Designing a minibinder against pyocin activator protein PrtN

The target is PrtN from Alteromonadales, possibly a single domain of it: MHGDIDEDIERLAHALERDLYEVYKTPMLSGEKLQMALGFSSLDAYRQALTRKKLPVPVFRLEDRHGYYALVKDVATWLATQAVNARRDNIKRK

The starting binder has 88 residues: SERARRAARRLLERLAFLLEEIRRGPGDEEAEGRAVRLAIHFVYAQADQFPEEDKERLFEIAEKGSESPEAFIRQARELREVLERIAS

Predicted starting complex, target first:
């Protein structure tokens, strides 16, 4: 089977996951860090998407902690997918 | 356009946010390179916010390097310069 796109996404996701961990020093993101990583233009836009369950990655609560968290792994996978797809769309438009 | 200016300012804010996080930790050239790689991929994820001419230039910069942290840092400088011009 030709999974060339899937392999590109997996390879990039792994690299971006390590990048996110090395920048933030945590396996999970929440709050402003998650807002910025997902590219929301404002806190209000992020909160609205969170409330409507429209975030592009799975989020969860932790017992004894406030707020919603997403795994760095899931954020990295989403970002890699967006980037690979955008590059392919740009090539097709040319 | 105003849409492109807002998008460029947003990307600049996301880059600055990443660099500030690195400054709080033990900084090194590799950590900066990783933050820049993240920012480059933010460009790809937000590309549809830019008119075609700006998108082509941003992609040209984004596709130049991947060989070393130093190459990513040079890309970040060039990327920041272009984004600042779009945002102005």
């Amino acid at each position: 089977m030709h999974g060339d796109i899937d392999e590109d996404i997996e390879r990039l996701a792994h690299a971006l996951e390590r990048d996110l961990y090395e920048v933030y020093k945590t396996p999970m993101l929440s709050g402003e860090k998650l807002q910025m990583a997902l590219g929301f233009s404002s806190l209000d836009a992020y909160r609205q998407a969170l409330t409507r369950k429209k975030l592009p990655v799975p989020v969860f609560r932790l017992e004894d902690r406030h707020g919603y968290y997403a795994l760095v792994k899931d954020v990295a996978t989403w970002l890699a997918t967006q980037a690979v797809n955008a590059r392919r769309d740009n090539i097709k438009r040319k | 356009s105003e849409r492109a200016r807002r998008a460029a300012r947003r990307l600049l804010e996301r880059l600055a946010f990443l660099l500030e996080e690195i400054r709080r930790g033990p900084g090194d050239e590799e950590a900066e390179g990783r933050a820049v790689r993240l920012a480059i991929h933010f460009v790809y994820a937000q590309a549809d916010q830019f008119p075609e001419e700006d998108k082509e230039r941003l992609f040209e910069i984004a596709e130049k390097g991947s060989e070393s942290p130093e190459a990513f840092i040079r890309q970040a400088r060039e990327l920041r310069e272009v984004l600042e011009r779009i945002a102005s």

The site is mostly helical. At the start, binder helix 1 lies against target Val23, Tyr24 and Met36. Helix 2 covers the target's nonpolar Leu16, Leu20 and Leu79, with charged Asp19 and Arg87 on the flanks, and helix 3 reaches target Ala86 and Asn90.

All structures and effects on binding here are computed from a prediction of the interface, and none is measured. Each variant makes its replacements in the current lead, the best binder so far, which is initially the starting design.

1. Problem: What does p.Leu38Lys/p.Tyr44Arg/p.Glu52Arg do to the starting design? Solution: The modelled interface deteriorates sharply, and the binder cannot be placed reliably. In helix 2, Leu38 rests against target Leu16, Asp19, Leu20 and Val23, and Tyr44 against target Ala83 and Arg87. Glu52 in helix 3 only grazes target Arg93. Lysine may be costly among nonpolar groups, and the new arginines may repel the target's, but these effects cannot be separated.

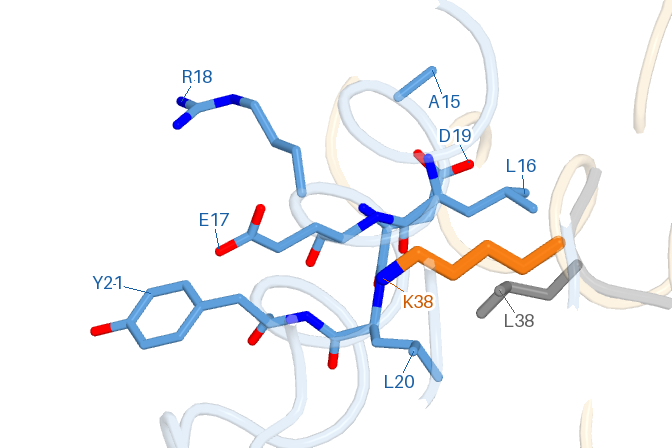
Binder p.Leu38Lys is overlaid on the earlier pose near target Leu16, Asp19 and Leu20, with the old side chain gray, the new one orange and target residues blue. These views use one predicted model apiece and draw its polar contacts as dashes; the text counts only contacts that most of the models share.

2. Problem: How does p.Phe17Asp/p.Tyr44Ser fare? Solution: The modelled interface deteriorates greatly, leaving no dependable arrangement of the complex. Phe17 in binder helix 1 nestles among target Tyr24, Glu32, Lys33 and Met36. Both replacements trade a ring for a small polar group, probably giving up packing, and aspartate would also bring negative charge near target Glu32.

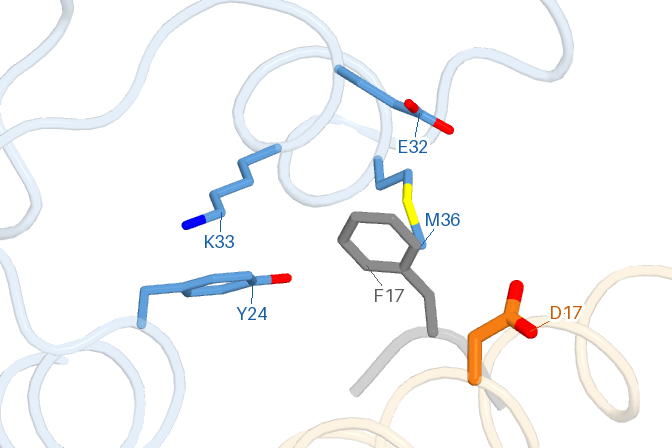
Binder p.Phe17Asp is shown with target Tyr24, Glu32, Lys33 and Met36.

3. Problem: What follows from p.Arg34Phe/p.Glu56Asp? Solution: The modelled interface deteriorates badly, and the binder's position becomes uncertain. Arg34 in helix 2 forms a salt bridge with target Asp19, although it also lies near the like charge of target Arg18. Phenylalanine cannot keep that bridge. This seems the likelier cause, since Glu56 in binder helix 3 has no lasting contact with the target.

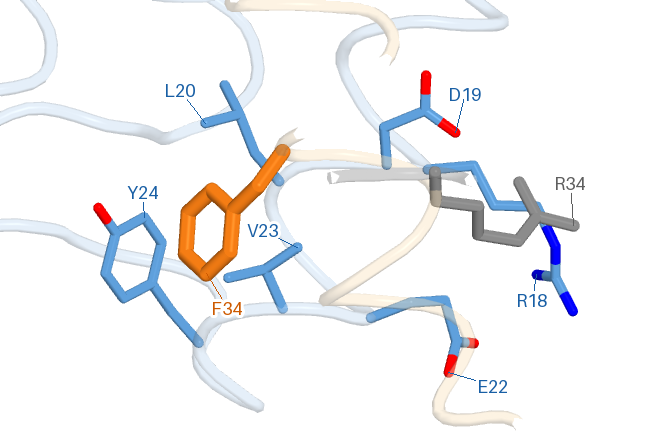
Binder p.Arg34Phe is overlaid on the earlier pose beside target Arg18, Asp19 and Glu22.

4. Problem: What is the effect of p.Leu18Tyr/p.Tyr44Gln/p.Glu56Pro? Solution: The modelled interface deteriorates severely, with no trustworthy placement. Leu18 in binder helix 1 touches target Tyr24, where a bulkier tyrosine might crowd the fit. Glutamine removes the ring lying against target Arg87, and proline could distort binder helix 3 even from outside the interface.

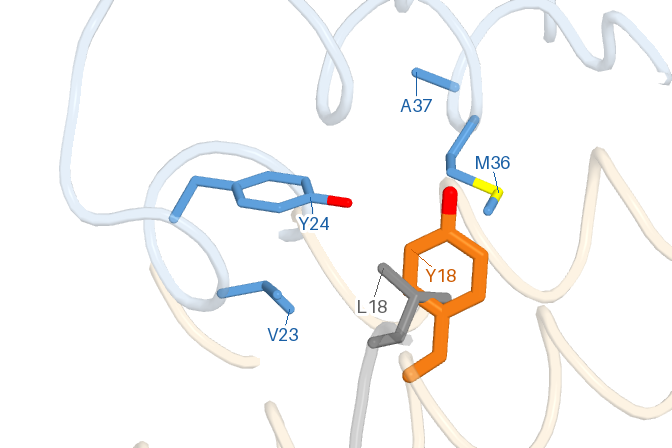
Binder p.Leu18Tyr is overlaid on the earlier pose near target Val23, Tyr24 and Met36.

5. Problem: How does p.Phe17Ile/p.Phe59Val/p.Glu63Tyr compare with the current lead? Solution: The modelled interface deteriorates steeply, and no clear binding mode emerges. Phe59 in binder helix 3 covers target Ala86 and Asn90, while binder Glu63 has no steady partner. Isoleucine and valine remain nonpolar, but these smaller, branched groups may not fill the spaces that the two phenylalanines occupy.

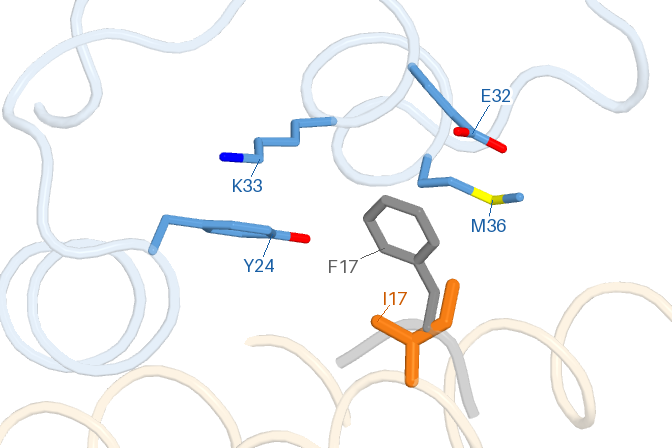
Binder p.Phe17Ile is overlaid on the earlier pose among target Tyr24, Glu32, Lys33 and Met36.

6. Problem: What happens with p.Phe42Tyr/p.Lys55Arg? Solution: The modelled interface improves, and this variant becomes the current lead. In helix 2, Tyr42 keeps phenylalanine's contact with target Leu79, adds packing against target Ala37 and hydrogen-bonds to that residue's backbone. In helix 3, Arg55 gains a hydrogen bond to target Asn90 while staying near the like charge of target Arg93. Binder Arg14 loses its bond to target Ala37 and its contact with Gly39, and binder Phe59 leaves target Ala86. The new hydroxyl and guanidinium donors plausibly outweigh these losses, though neither is tested alone.

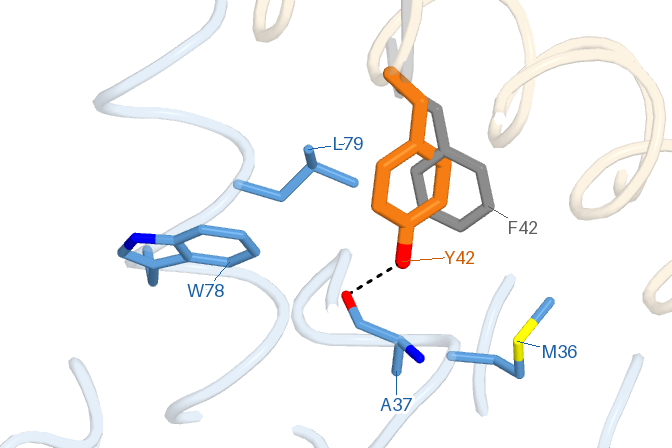
Binder p.Phe42Tyr is shown with target Met36, Ala37, Trp78 and Leu79.

7. Problem: Where does p.Tyr44Glu/p.Glu52Asp take the design? Solution: The modelled interface holds about level, so neither replacement is kept. Glu44 retains tyrosine's contacts with target Ala83 and Arg87 and adds a salt bridge to Arg87, while Asp52 just brushes target Arg93. Binder His41 gains a hydrogen bond to target Arg87, and binder Ala45 and Phe59 meet target Gln82 and Ala86, respectively. The contacts do not explain why these gains bring no net benefit.

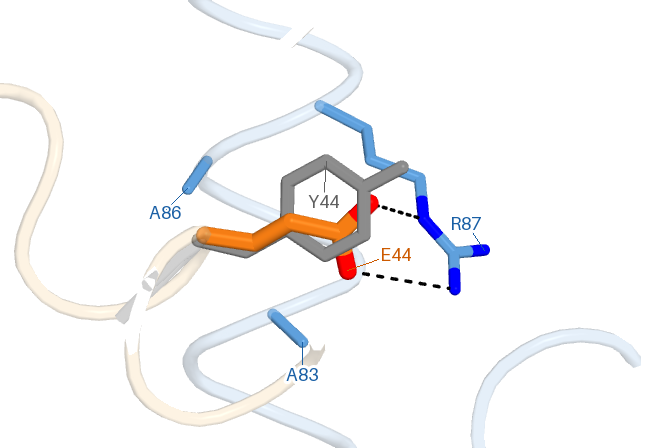
Binder p.Tyr44Glu is shown with target Ala83, Ala86 and Arg87.

8. Problem: What comes of p.Phe17Leu/p.Tyr42Ile/p.Tyr44Glu? Solution: The modelled interface deteriorates heavily, and the binder has no settled position. Glu44 is tolerated in variant 7, so suspicion falls on the other replacements. Leucine lacks the flat ring that meets target Tyr24 and Met36, and isoleucine has no hydroxyl to offer the backbone of target Ala37.

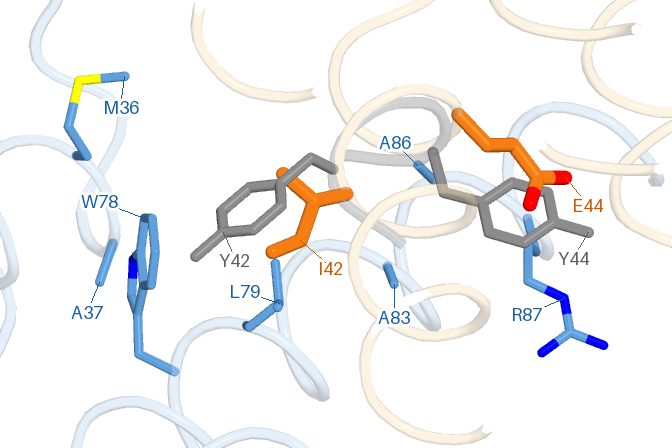
Binder p.Tyr42Ile/p.Tyr44Glu is overlaid on the earlier pose near target Ala37, Leu79 and Arg87.

9. Problem: How does the design respond to p.Phe17Glu/p.Arg55Lys? Solution: Its modelled interface deteriorates sharply, with no reliable complex predicted. Lysine gives up the arginine that bonds to target Asn90, but the starting design accommodates Lys55. Glu17 is therefore the stronger suspect, since it puts a charge where a nonpolar ring lies against target Tyr24 and Met36.

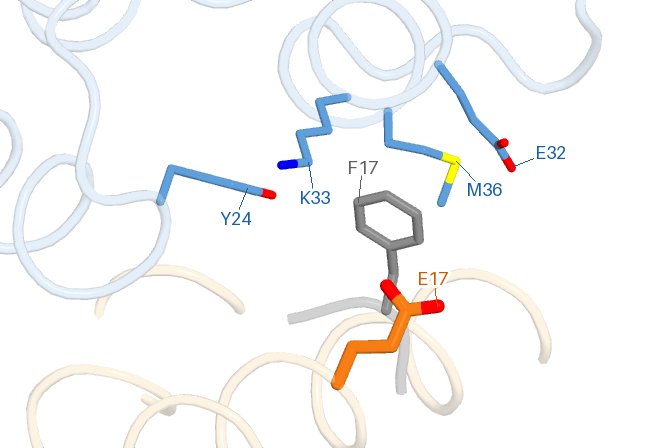
Binder p.Phe17Glu is shown with target Tyr24, Glu32, Lys33 and Met36.

10. Problem: What does p.Tyr42Glu/p.Glu63Lys do? Solution: The modelled interface deteriorates greatly, and the docking becomes uncertain. A charged glutamate is poorly suited to replace tyrosine against target Leu79 or to donate a hydrogen bond to target Ala37. In the current lead, binder Glu63 also forms a salt bridge with target Arg87, so lysine may turn an attraction into a repulsion.

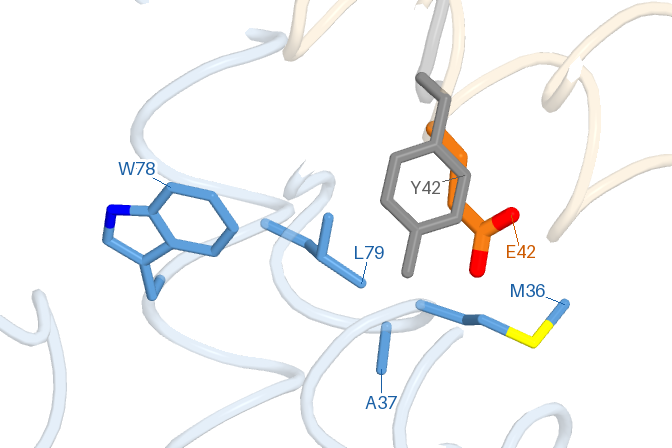
Binder p.Tyr42Glu is shown with target Met36, Ala37, Trp78 and Leu79.

11. Problem: What is the result of p.Arg37Gln/p.Tyr44His? Solution: The modelled interface deteriorates by a wide margin, without a credible placement. Arg37 in binder helix 2 pairs with target Asp19, and neutral glutamine cannot supply that salt bridge. Histidine may also cover target Ala83 and Arg87 less well than tyrosine, without offering glutamate's complementary charge.

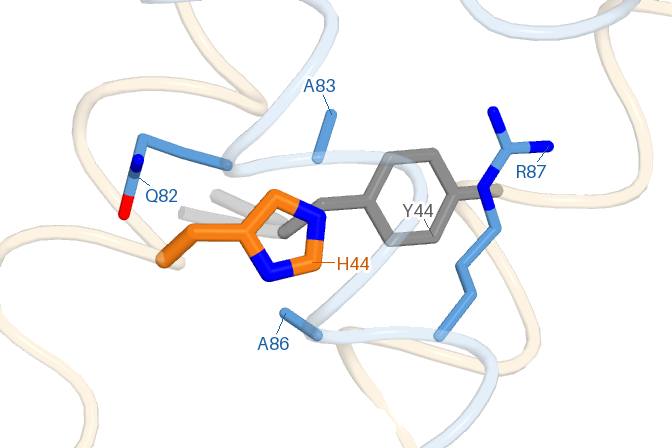
Binder p.Tyr44His is shown with target Gln82, Ala83, Ala86 and Arg87.

12. Problem: How does p.Arg14Asn/p.Tyr44Glu fare? Solution: The modelled interface improves, and both replacements enter the current lead. In helix 1, the shorter, neutral Asn14 keeps arginine's hydrogen bond to the backbone of target Met36. Glu44 again bridges to target Arg87, and binder His41, Ala45 and Phe59 gain the same contacts as in variant 7. That variant differs in having Arg14 and Asp52, which suggests that the benefit depends on what accompanies Glu44. The salt bridge alone cannot take the credit.

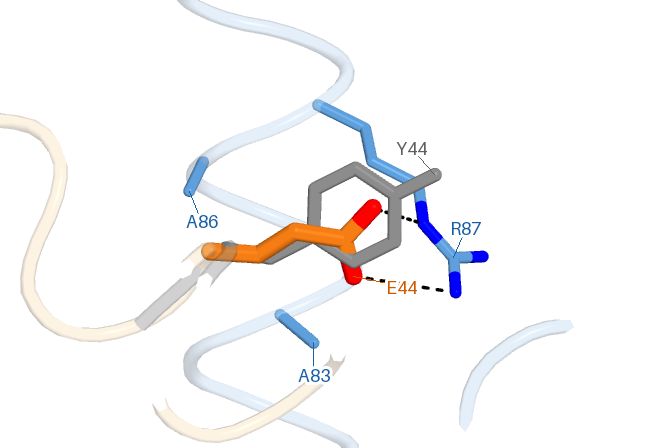
Binder p.Tyr44Glu appears beside target Ala83, Ala86 and Arg87.

13. Problem: What follows from p.Glu21Leu/p.Leu38Met/p.Arg55Thr? Solution: The modelled interface deteriorates severely, and the binder's location is unresolved. Glu21 in helix 1 lies against target Val23 and Tyr24, and Leu38 against target Asp19, Leu20 and Val23. Leucine and methionine may fit these surfaces poorly despite being nonpolar, and threonine is probably too short to reach target Asn90 as arginine does.

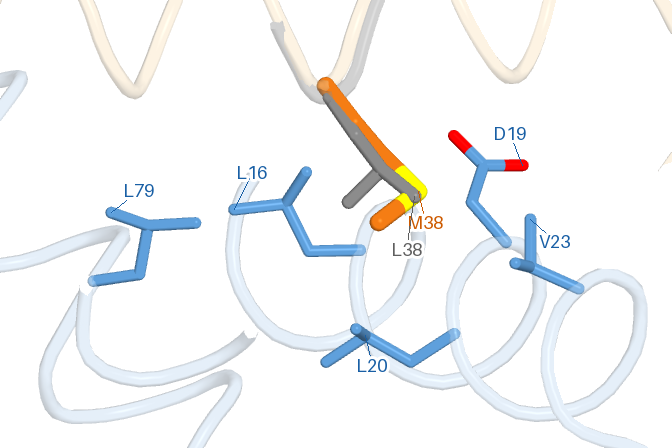
Binder p.Leu38Met is shown with target Leu16, Asp19, Leu20 and Val23.

14. Problem: What happens with p.Glu29Gln/p.Phe59Trp? Solution: The modelled interface deteriorates badly. Binder position 29, in a loop, has no steady target contact before or after. Trp59 touches target Ala86, Arg87 and Asn90, just as phenylalanine does. However, target Arg87 loses its hydrogen bond to binder His41 and its packing with Glu44, and target Asn90 loses its bond to binder Arg55. The larger ring may disturb its neighbours.

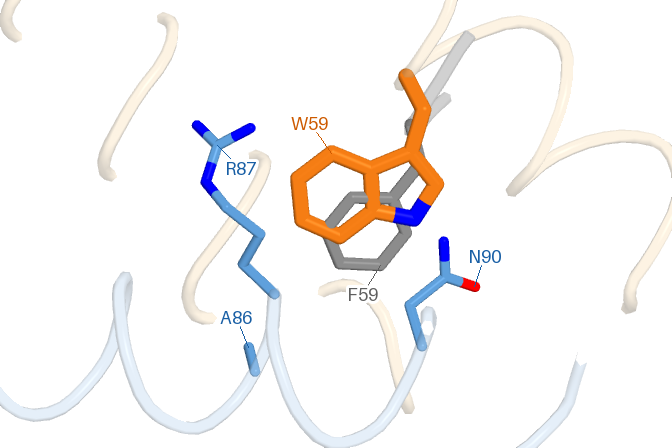
Binder p.Phe59Trp is shown with target Ala86, Arg87 and Asn90.

15. Problem: What is the effect of p.Leu38Gln/p.His41Glu? Solution: The modelled interface deteriorates steeply, leaving no dependable binding mode. His41 in binder helix 2 contacts target Leu12, Leu16, Leu79 and Ala83 and hydrogen-bonds to target Arg87. With Leu38 one turn away, the variant sets an amide and an acid against a largely nonpolar patch, where shedding their water is probably costly.

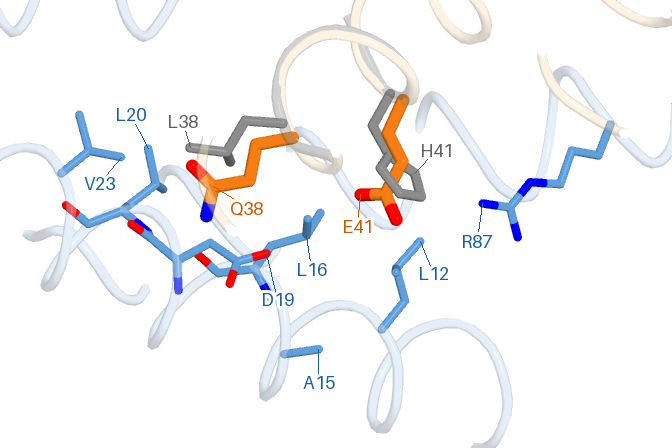
Binder p.Leu38Gln/p.His41Glu is overlaid on the earlier pose near target Leu12, Leu16, Leu20 and Arg87.

16. Problem: How does p.Leu38Ile/p.Phe59Asp compare with the current lead? Solution: The modelled interface deteriorates heavily. Ile38 still meets target Asp19 and Leu20 but misses Val23. Asp59 only skims target Asn90, giving up the ring's cover of Ala86 and Arg87, and the hydrogen bonds from binder His41 and Arg55 disappear. Both the altered branching and the missing ring seem to thin the packing.

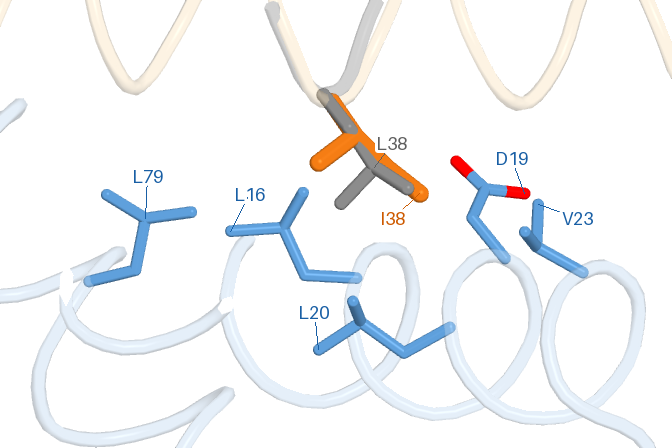
Binder p.Leu38Ile is shown with target Leu16, Asp19, Leu20 and Val23.

17. Problem: What comes of p.Glu13Val/p.His41Val/p.Gln46Glu? Solution: The modelled interface improves, making this variant the current lead. In helix 1, Val13 drops glutamate's hydrogen bond to target Ser41 but still touches it and adds contact with target Met36. Val41 keeps only target Leu16 and Leu79 from histidine's partners. Position 46 in helix 2 has no steady contact in either form. Also lost are binder Arg34's salt bridge to target Asp19, Glu44's contact with target Ala83 and Arg55's bond to target Asn90. So many losses leave the gain poorly explained by contacts, though valines may be easier to bury than the polar groups they replace.

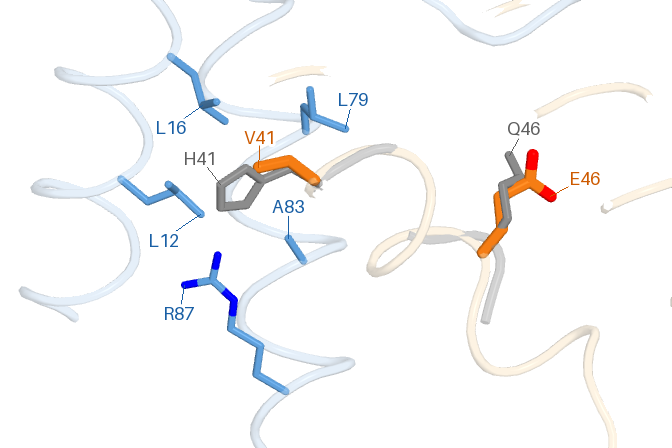
Binder p.His41Val/p.Gln46Glu is shown with target Leu12, Leu16, Leu79, Ala83 and Arg87.

18. Problem: How does the design respond to p.Phe17Tyr/p.Leu38Ser/p.Tyr42Phe? Solution: Its modelled interface deteriorates greatly, with no reliable placement. Serine probably leaves target Leu20 and Val23 uncovered, and Tyr17 adds a hydroxyl that may lack room or a partner. Phe42 cannot hydrogen-bond to target Ala37, although the starting design docks with that residue.

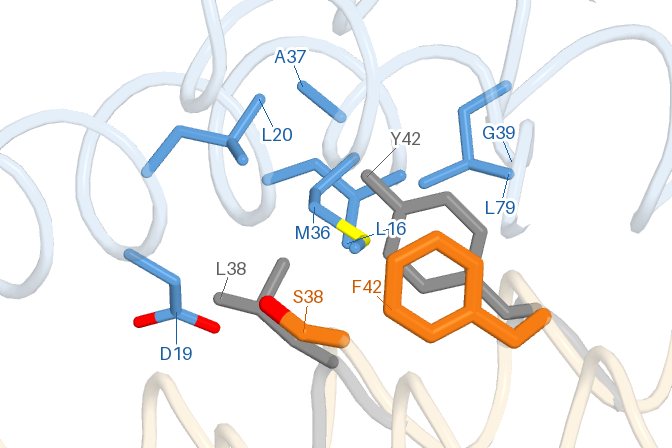
Binder p.Leu38Ser/p.Tyr42Phe is overlaid on the earlier pose near target Leu20, Ala37 and Leu79.

19. Problem: What does p.Glu21Asp/p.Arg37Leu/p.Leu38Lys do? Solution: The modelled interface deteriorates sharply, and the complex takes no clear form. Aspartate shortens the side chain reaching target Tyr24, and leucine removes the salt bridge to target Asp19. Lys38 offers a positive charge nearby, but probably at the cost of leucine's nonpolar fit against target Leu20 and Val23.

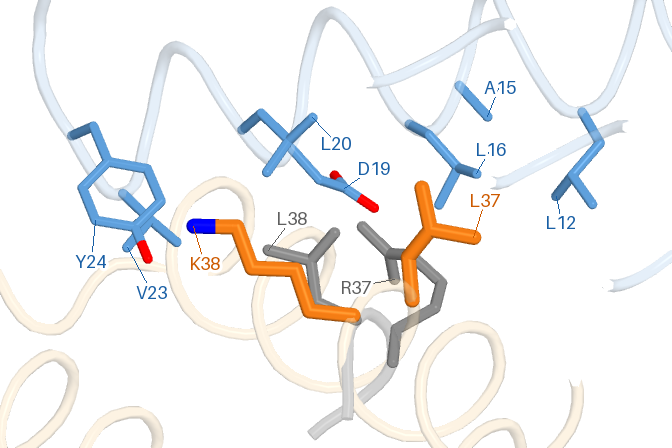
Binder p.Arg37Leu/p.Leu38Lys is overlaid on the earlier pose near target Asp19, Leu20 and Val23.

The best design overall is variant 17: SERARRAARRLLVNLAFLLEEIRRGPGDEEAEGRAVRLAIVYVEAEADQFPEEDRERLFEIAEKGSESPEAFIRQARELREVLERIAS

It carries p.Glu13Val/p.Arg14Asn/p.His41Val/p.Phe42Tyr/p.Tyr44Glu/p.Gln46Glu/p.Lys55Arg, gathered from variants 6, 12 and 17. Its interface is predicted with confidence and ranks far above that of the starting design.

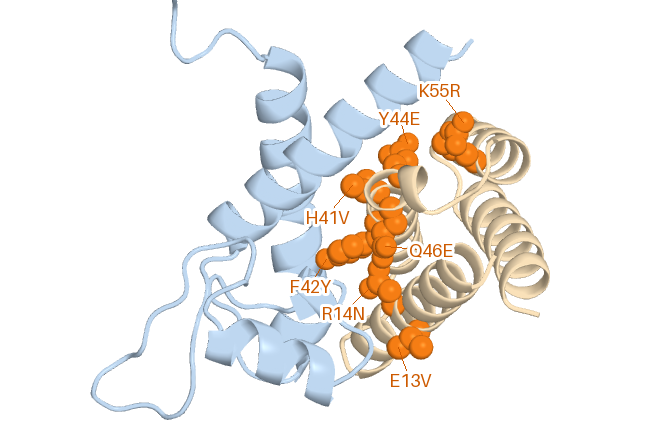
The final complex shows the target in pale blue and the binder in pale orange, with side chains that differ from the start as orange spheres.

Against PrtN, the predictions favor a closely fitted nonpolar core. Binder Phe17 lies against target Tyr24 and Met36, Leu38 against target Leu20 and Val23, and Phe59 across target Ala86, Arg87 and Asn90. Small nonpolar side chains appear to suit binder position 13, beside target Met36, and position 41, beside target Leu16 and Leu79. At binder position 42, tyrosine supplies both a ring for target Leu79 and a hydroxyl for the backbone of target Ala37.

Around that core, the predictions favor complementary charges, with binder Arg37 facing target Asp19 and binder Glu44 facing target Arg87. They also favor designs that keep arginine at binder positions 34 and 55. They disfavor charged or small polar groups at binder positions 17, 38, 42 and 59, and even nonpolar substitutes at 17, 38 and 59 appear only in much poorer variants. Because every variant combines replacements, each preference for a single position remains an inference.